# Designing a nanobody against a DUF2508 family protein

The target is a DUF2508 family protein from Erysipelotrichales.

Target sequence: MVFFRKKKQVDLDELFKAKYKEINEIVASGQREMDLEIQISQFELAYHKYDELLELIDQGVDYDRHRFEMLKQDLKKKIDLLKGLNYED

Starting nanobody (VHH): QVQLQESGGGLVQPGGSLRLSCAASGFTFILYDMSWVRQAPGEGREWVSYILSLTSVAYYADSVKGRFTIARDNVKNTLYLLMDSLKSDDTAVYYCARLVRTPDDEYNEEYFDVWGQGTQVTVSS

Structure prediction before any mutation:
């Protein structure tokens, strides 16, 4: 019982770290992207993957939910800014 | 070319204040989170603070929380660190660094891809 709960928590922590690393890699790739539409698409993918990260926190991973909500919101502002440049063409 | 150039360091007495600046060029500043990292003599590098690109939400290491303020000016492409209530433990070279991965709980050099040359802050009576 106690060992089972400890193992589940470790598995969730490892999943969180892996998902967060994945999100950061997508964002980094998007930041280097030269094609605006591809850049937007990469940031949108990372944005939606933040929902998966927040769900892990809701399942009990010990991270500050507000911090990751703010990261998601900041990414949304980047997406909106870039979409504004697209329209001005 | 991508460049970060710090300024504003110097010698200050304990309890004093300094404002550091970092001029950024060669990249789209508003798309990047930015950070300050410091290195005390004989020590490893320690992240100090970072600030999100557009919301400007800021995060601080516990050692500086309440005393330091990070800020950015996205029009001037400039990052700032306002340091108040300085202590001898704050003596270090302070680096401006561009983030490519948002930090978790520990310093990791992989979070940063562009570094300034640093500016020396010395807190001494």
């Amino acid at each position: 019982m106690v060992f089972f709960r400890k193992k589940k928590q470790v598995d969730l922590d490892e999943l969180f770290k892996a998902k967060y690393k994945e999100i950061n890699e997508i964002v980094a790739s998007g930041q280097r992207e030269m094609d605006l539409e591809i850049q937007i698409s990469q940031f949108e993918l990372a944005y939606h993957k933040y929902d998966e990260l927040l769900e892990l926190i809701d399942q009990g991973v010990d991270y500050d939910r507000h911090r990751f909500e703010m990261l998601k919101q900041d990414l949304k502002k980047k997406i909106d800014l870039l979409k504004g440049l697209n329209y001005e063409d | 070319q991508v460049q970060l150039q710090e300024s504003g360091g110097g010698l200050v007495q304990p309890g004093g204040s300094l404002r550091l600046s970092c001029a950024a060029s060669g990249f789209t500043f508003i798309l990047y989170d930015m950070s300050w990292v410091r290195q005390a003599p004989g020590e490893g590098r320690e992240w100090v603070s970072y600030i999100l690109s557009l919301t400007s939400v800021a995060y601080y290491a516990d050692s500086v929380k309440g005393r330091f303020t990070i800020a950015r000016d996205n029009v001037k492409n400039t990052l700032y660190l306002l340091m108040d209530s300085l202590k001898s433990d704050d003596t270090a070279v302070y680096y401006c660094a561009r983030l490519v991965r948002t930090p978790d709980d520990e310093y990791n050099e992989e979070y940063f891809d562009v570094w300034g040359q640093g500016t020396q802050v010395t807190v001494s009576s």

All structures here are computed, and every effect on binding is judged from these predicted complexes rather than measured.

## 1. Y59F

The mutation Y59F, in the nanobody's CDR2, ranks about level with the starting design, which remains the incumbent. Tyr59 rests against the target's Arg67, and phenylalanine does the same without the hydroxyl, which suggests that the ring is the useful part. A salt bridge also appears between the binder's Asp105 and Arg67, but brings no net gain.

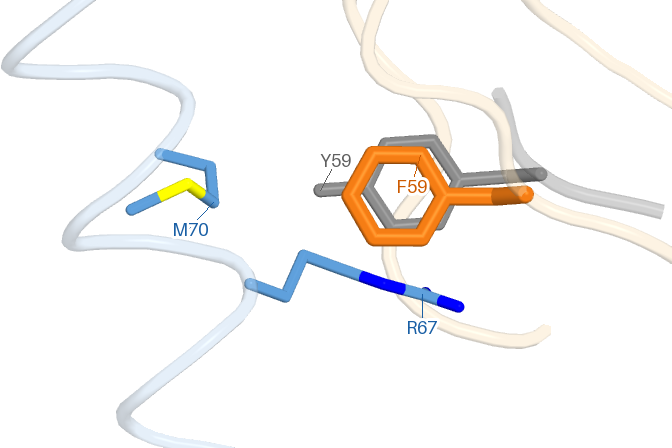
Y59F beside target Arg67 and Met70, with the old side chain in gray, the new one in orange and the target's residues in blue. Dashes in these pictures mark polar contacts in a single prediction; the text goes by what most predictions agree on, which may be fewer bonds.

## 2. L54M

L54M, also in CDR2, leaves the ranking essentially unchanged and is not kept. Leu54 lies against target Lys77 and Lys78, while its backbone hydrogen-bonds to Asp74. Methionine preserves all of this and also packs against target Asp74 and Leu81. Touching more residues does not by itself improve a design.

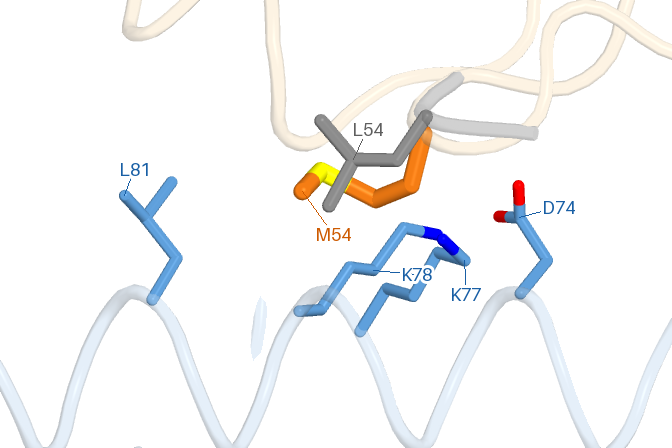
L54M among target Asp74, Lys77, Lys78 and Leu81.

## 3. L54V/V100L

The double mutant L54V/V100L is expected to be a stronger binder and becomes the incumbent. In CDR2, Val54 keeps leucine's backbone bond to target Asp74 and its packing against Lys77 and Lys78. In CDR3, Val100 only grazes target Asn24, whereas the longer Leu100 settles against Ala28 and Gln31. The binder's Ser53 also gains a backbone hydrogen bond to Asp74, and its Arg101 a salt bridge with target Glu25.

Leucine's extra reach is a plausible cause, but neither mutation is tested alone, so the credit belongs to the pair.

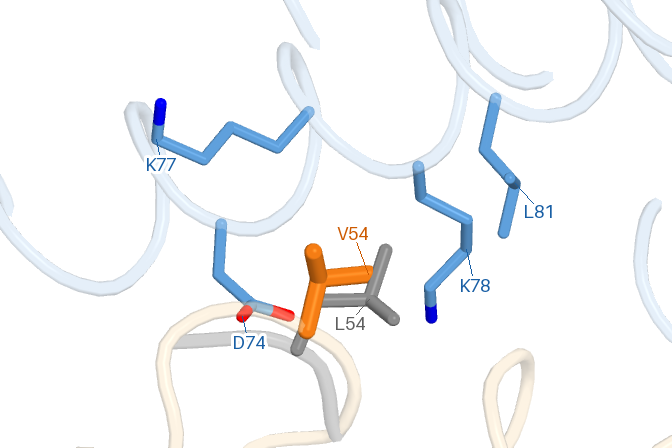
L54V with target Asp74, Lys77, Lys78 and Leu81.

## 4. T55A

With T55A in CDR2, the design ranks far lower, and the incumbent stands. Thr55 hydrogen-bonds to target Asp74 through both backbone and side chain, and packs against Asp74 and Lys77. Alanine retains the backbone bond and the packing against Asp74, but loses the side-chain bond and the Lys77 contact. A hydroxyl is a good donor to a carboxylate, so its removal probably explains much of the drop.

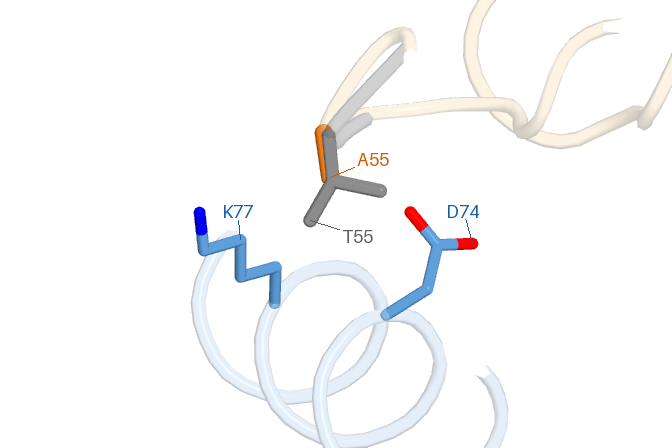
T55A next to target Asp74 and Lys77.

## 5. T55R

T55R is expected to be a much weaker binder than the incumbent and is discarded. Arginine could in principle pair with target Asp74, but the prediction finds no reliable placement for this nanobody, so there are no new contacts to read. A long, positive side chain may be unable to reproduce threonine's short-range bond, particularly with target Lys77 nearby.

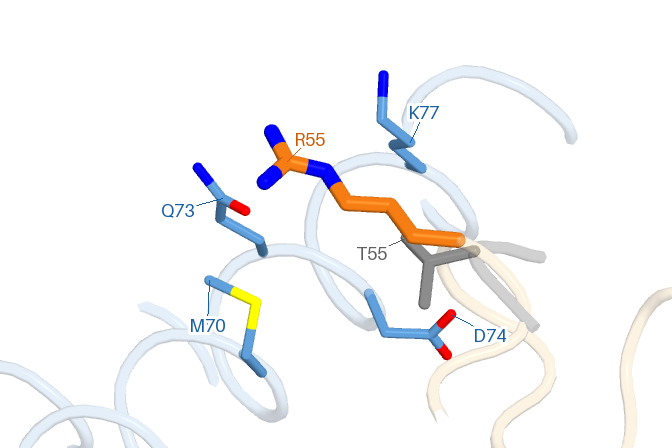
T55R laid onto the incumbent's pose, near target Met70, Gln73, Asp74 and Lys77.

## 6. Y59E

Y59E ranks lower and is set aside. Although glutamate is opposite in charge to target Arg67, it hardly reaches the residue that tyrosine packs against. Two interactions elsewhere also vanish: the backbone bond from binder Ser53 to target Asp74, and the salt bridge from binder Arg101 to target Glu25. Since phenylalanine is tolerated here, an aromatic face seems to serve better than a complementary charge.

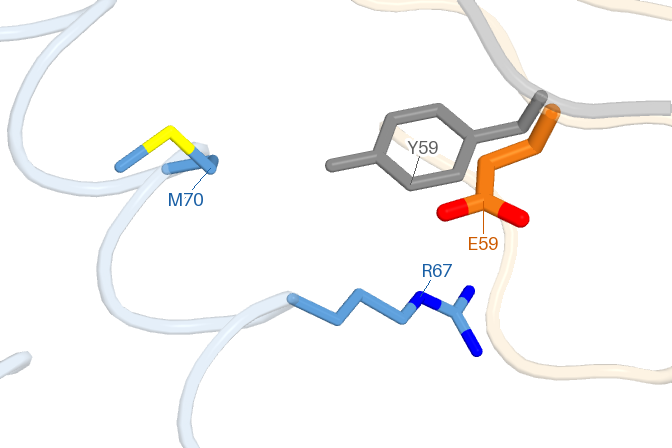
Y59E alongside target Arg67 and Met70.

## 7. R101G

The CDR3 mutation R101G ranks higher and joins L54V/V100L in the incumbent. Arg101 packs against target Asn24 and Ala28 and pairs with Glu25, but it also sits near the target's positively charged Arg32. Glycine keeps only a glancing contact with Asn24. Meanwhile, the binder's Thr102 gains a hydrogen bond to target Tyr20, its Asp104 packs against that same tyrosine, and its Val54 reaches target Leu81.

Relief of charge repulsion, or a more flexible loop that seats its other residues better, may outweigh the lost salt bridge.

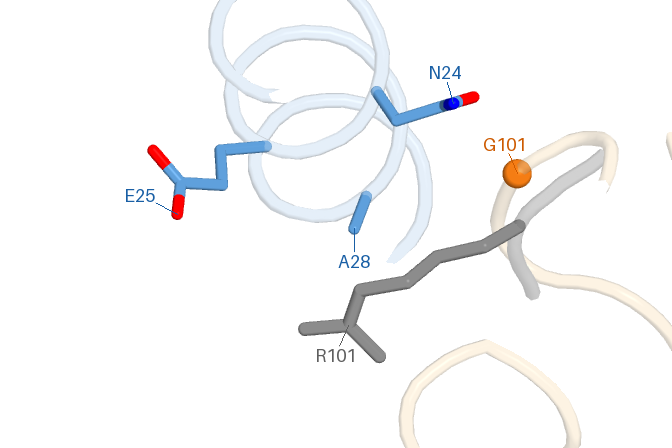
R101G opposite target Asn24, Glu25 and Ala28.

## 8. Y32A

Y32A, in CDR1, falls far below the incumbent in rank and is rejected. Tyr32 leans on target Gln31 and hydrogen-bonds to its backbone, while alanine scarcely meets it. The nanobody shifts on the target: its Ile30 leaves target Leu81, and its Leu31 and Ser53 lose their backbone bonds to target Lys78 and Asp74, respectively. These scattered losses suggest that the large side chain helps hold the binder in position.

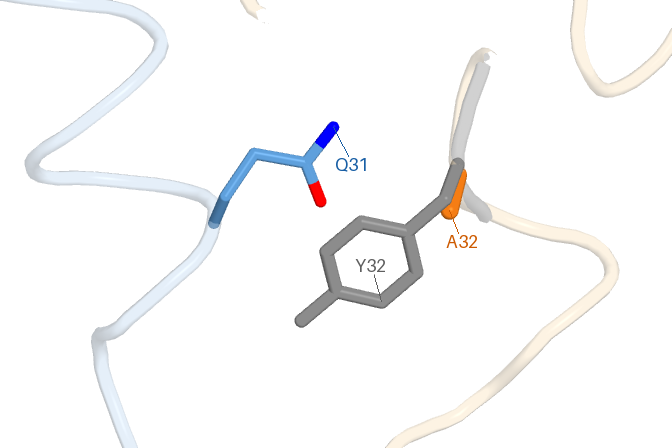
Y32A beside target Gln31.

## 9. S53H

A much weaker binder is expected from S53H in CDR2, so the incumbent stays. Ser53 hydrogen-bonds to target Asp74 through its backbone and its hydroxyl. With histidine, the modelled complex is too uncertain for its contacts to be interpreted. One reasonable guess is that an imidazole ring is too bulky for the space beside target Asp74 and Lys78.

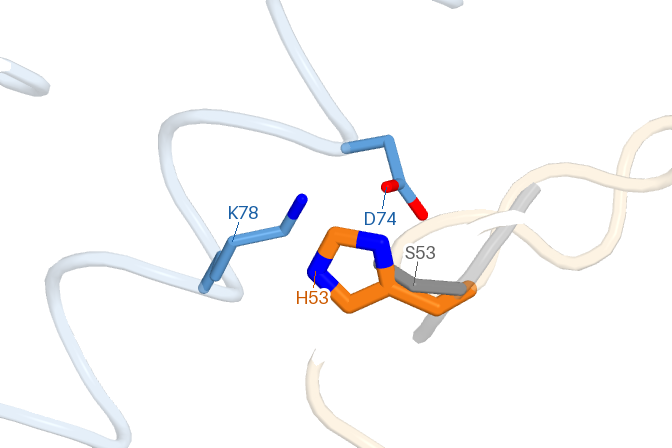
S53H superimposed on the incumbent's pose, with target Asp74 and Lys78.

## 10. Y32F

Y32F makes no appreciable difference to the ranking, and tyrosine is retained. Phenylalanine gives up the hydrogen bond to the backbone of target Gln31 but still packs against that residue. Comparing this with Y32A separates the two parts of tyrosine: the hydroxyl looks dispensable, whereas the ring appears to do the work.

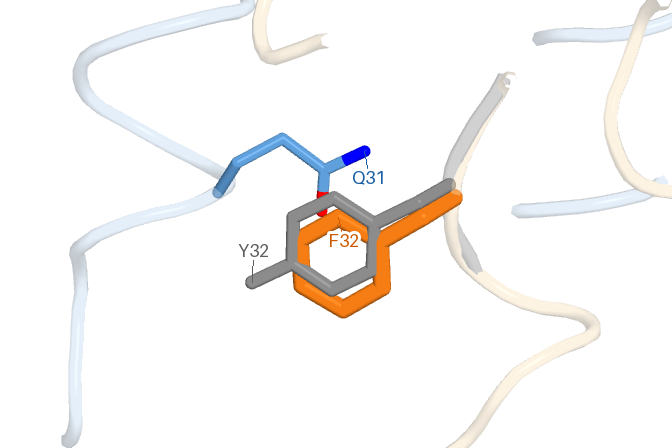
Y32F beside target Gln31.

## 11. S53G

S53G is expected to be a stronger binder and is carried forward, making the incumbent S53G/L54V/V100L/R101G. Glycine loses serine's hydrogen bonds to target Asp74 and only brushes Asp74 and Lys78. The binder's Asp33 regains a salt bridge with Lys78 seen in the starting design, while its Leu31 loses a backbone bond to that lysine. Binder Glu110 also comes close to the like-charged target Glu25.

These contacts do not clearly explain the gain. Taken with S53H, it suggests a tight spot where the smallest residue fits best.

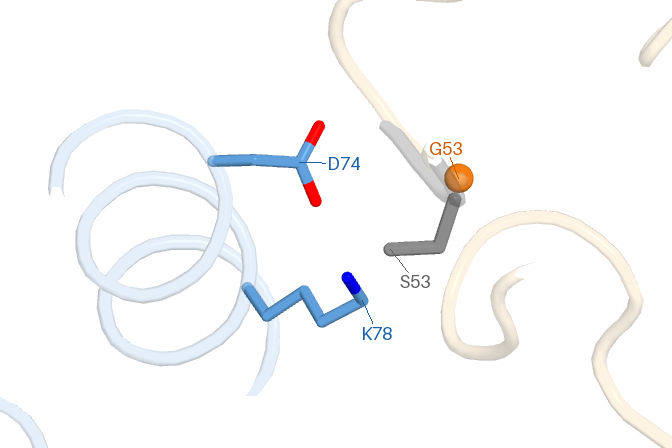
S53G near target Asp74 and Lys78.

## 12. L31D

The design carrying L31D in CDR1 ranks far lower and is dropped. Leu31 nestles against target Lys78, Leu81 and Leu82, and its backbone bonds to target Gln31. The aspartate variant yields no trustworthy arrangement of the complex. The likely difficulty is that a carboxylate would have to shed water to sit against two leucines, a cost that the nearby lysine may not repay.

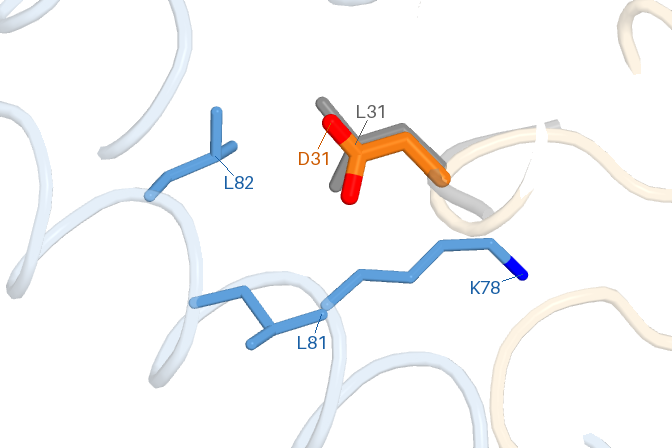
L31D placed on the incumbent's pose, among target Lys78, Leu81 and Leu82.

## 13. T102L

T102L, in CDR3, ranks on a par with the incumbent and is not adopted. Both residues make backbone hydrogen bonds to target Tyr20 and Asn24 and pack against Leu71. Leucine lacks threonine's side-chain bond to Tyr20. Elsewhere, binder Val57 loses contact with target Met70, and binder Glu110 moves away from target Glu25. Position 102 seems to depend more on its backbone and packing than on its hydroxyl.

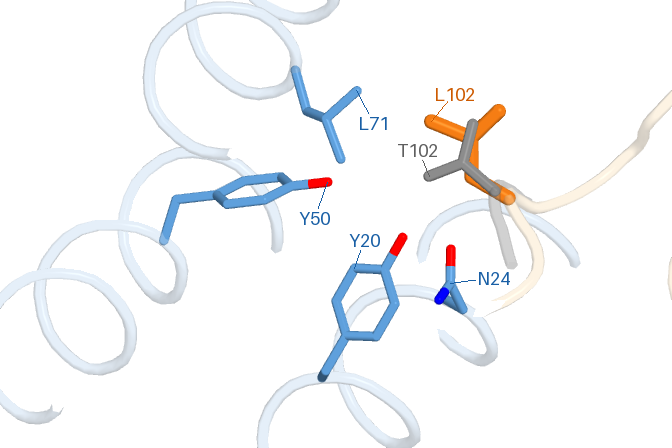
T102L with target Tyr20, Asn24 and Leu71.

## 14. L31F

L31F is expected to be a weaker binder, so leucine stays. Phenylalanine keeps the backbone bond to target Gln31 and touches the same Lys78, Leu81 and Leu82, leaving the decline unexplained by contacts alone. Shape may matter: a flat, rigid ring could fit this patch less snugly than branched leucine, though it is tolerated better than aspartate.

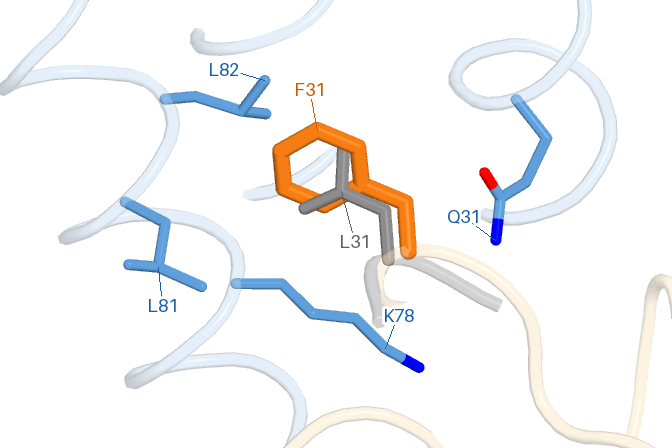
L31F amid target Gln31, Lys78, Leu81 and Leu82.

## 15. Y111D

Introducing Y111D into CDR3 lowers the rank, and the incumbent is unchanged. Tyr111 lies against target Asn24, but aspartate finds no lasting partner. Binder Glu110 is no longer close to target Glu25, yet any relief from that repulsion falls short. Lost ring packing is the probable cost, and another negative charge in an already acidic loop may add to it.

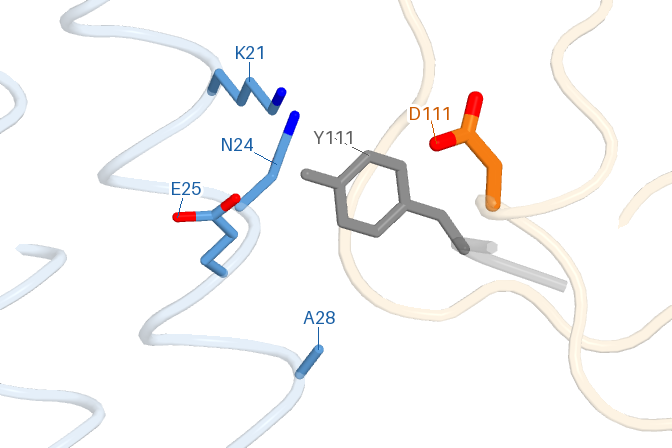
Y111D facing target Lys21, Asn24, Glu25 and Ala28.

## 16. L52H

L52H, in CDR2, ranks far below the incumbent and is not kept. Leu52 packs against target Leu71 and Asp74. Histidine touches both and adds target Met70, while binder Glu110 again draws away from target Glu25. Nothing in those changes accounts for so large a fall. Possibly the polar ring is partly buried without a hydrogen-bond partner, in a place that suits a nonpolar side chain.

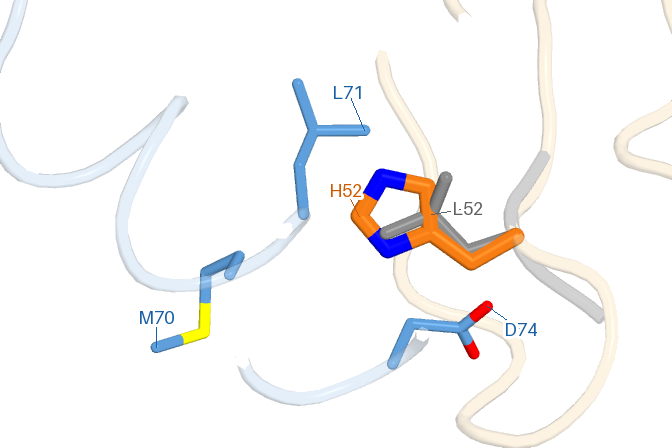
L52H against target Met70, Leu71 and Asp74.

## 17. T55D

With T55D, the nanobody is expected to be a much weaker binder, and threonine remains. Aspartate keeps the backbone bond to target Asp74 and the packing against Lys77, and even forms a salt bridge with that lysine. However, it replaces the hydroxyl's bond to Asp74 with a repelling negative charge, and binder Val57 loses its contact with target Met70. Alanine, arginine and aspartate all fare badly here, which points to a need for a compact, neutral hydrogen-bond donor.

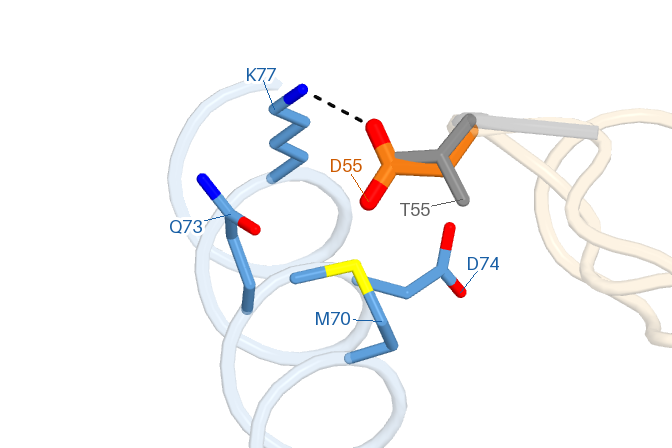
T55D with target Met70, Gln73, Asp74 and Lys77.

## The resulting design

The best design overall is S53G/L54V/V100L/R101G. It ranks far higher than the starting nanobody, and its interface is predicted with confidence.

Final sequence: QVQLQESGGGLVQPGGSLRLSCAASGFTFILYDMSWVRQAPGEGREWVSYILGVTSVAYYADSVKGRFTIARDNVKNTLYLLMDSLKSDDTAVYYCARLLGTPDDEYNEEYFDVWGQGTQVTVSS

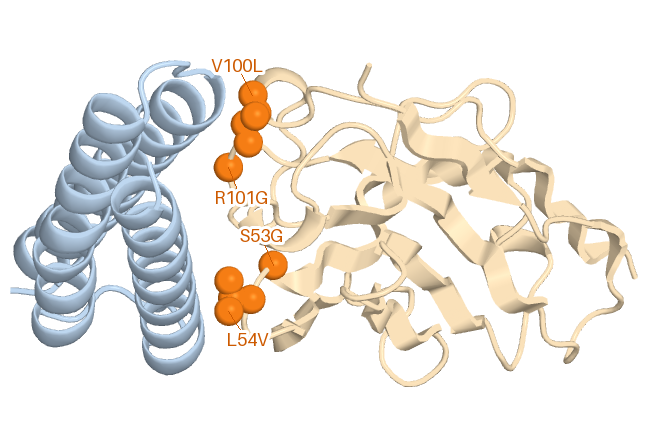
The whole final complex, with the target in pale blue, the binder in pale orange and the side chains that differ from the start as orange spheres.

## What this target wants from a binder

The predictions favor a CDR2 that fits closely around target Asp74. That means threonine at binder position 55 to donate a hydrogen bond, nonpolar leucine at 52 and glycine at 53. Position 54 accepts several nonpolar side chains against target Lys77 and Lys78, with valine carried forward alongside Leu100. Position 59 prefers an aromatic ring against target Arg67, which the binder's Tyr50, Pro103 and Asp105 also engage, although those three are untested.

In CDR1, the models favor leucine at 31 for the patch formed by target Lys78, Leu81 and Leu82, and tyrosine or phenylalanine at 32 against target Gln31. In CDR3, they favor Leu100 (tested only with Val54) against target Ala28 and Gln31, glycine at 101, and tyrosine at 111 against target Asn24. Position 102 takes threonine or leucine, both of which keep its backbone bonds to target Tyr20 and Asn24.

The predictions argue against acidic residues at binder positions 31, 55, 59 and 111, histidine at 52 or 53, phenylalanine at 31, alanine at 32 or 55, and arginine at 55. On this surface, an opposite charge nearby appears to be a poor reason to give up a side chain that already fits.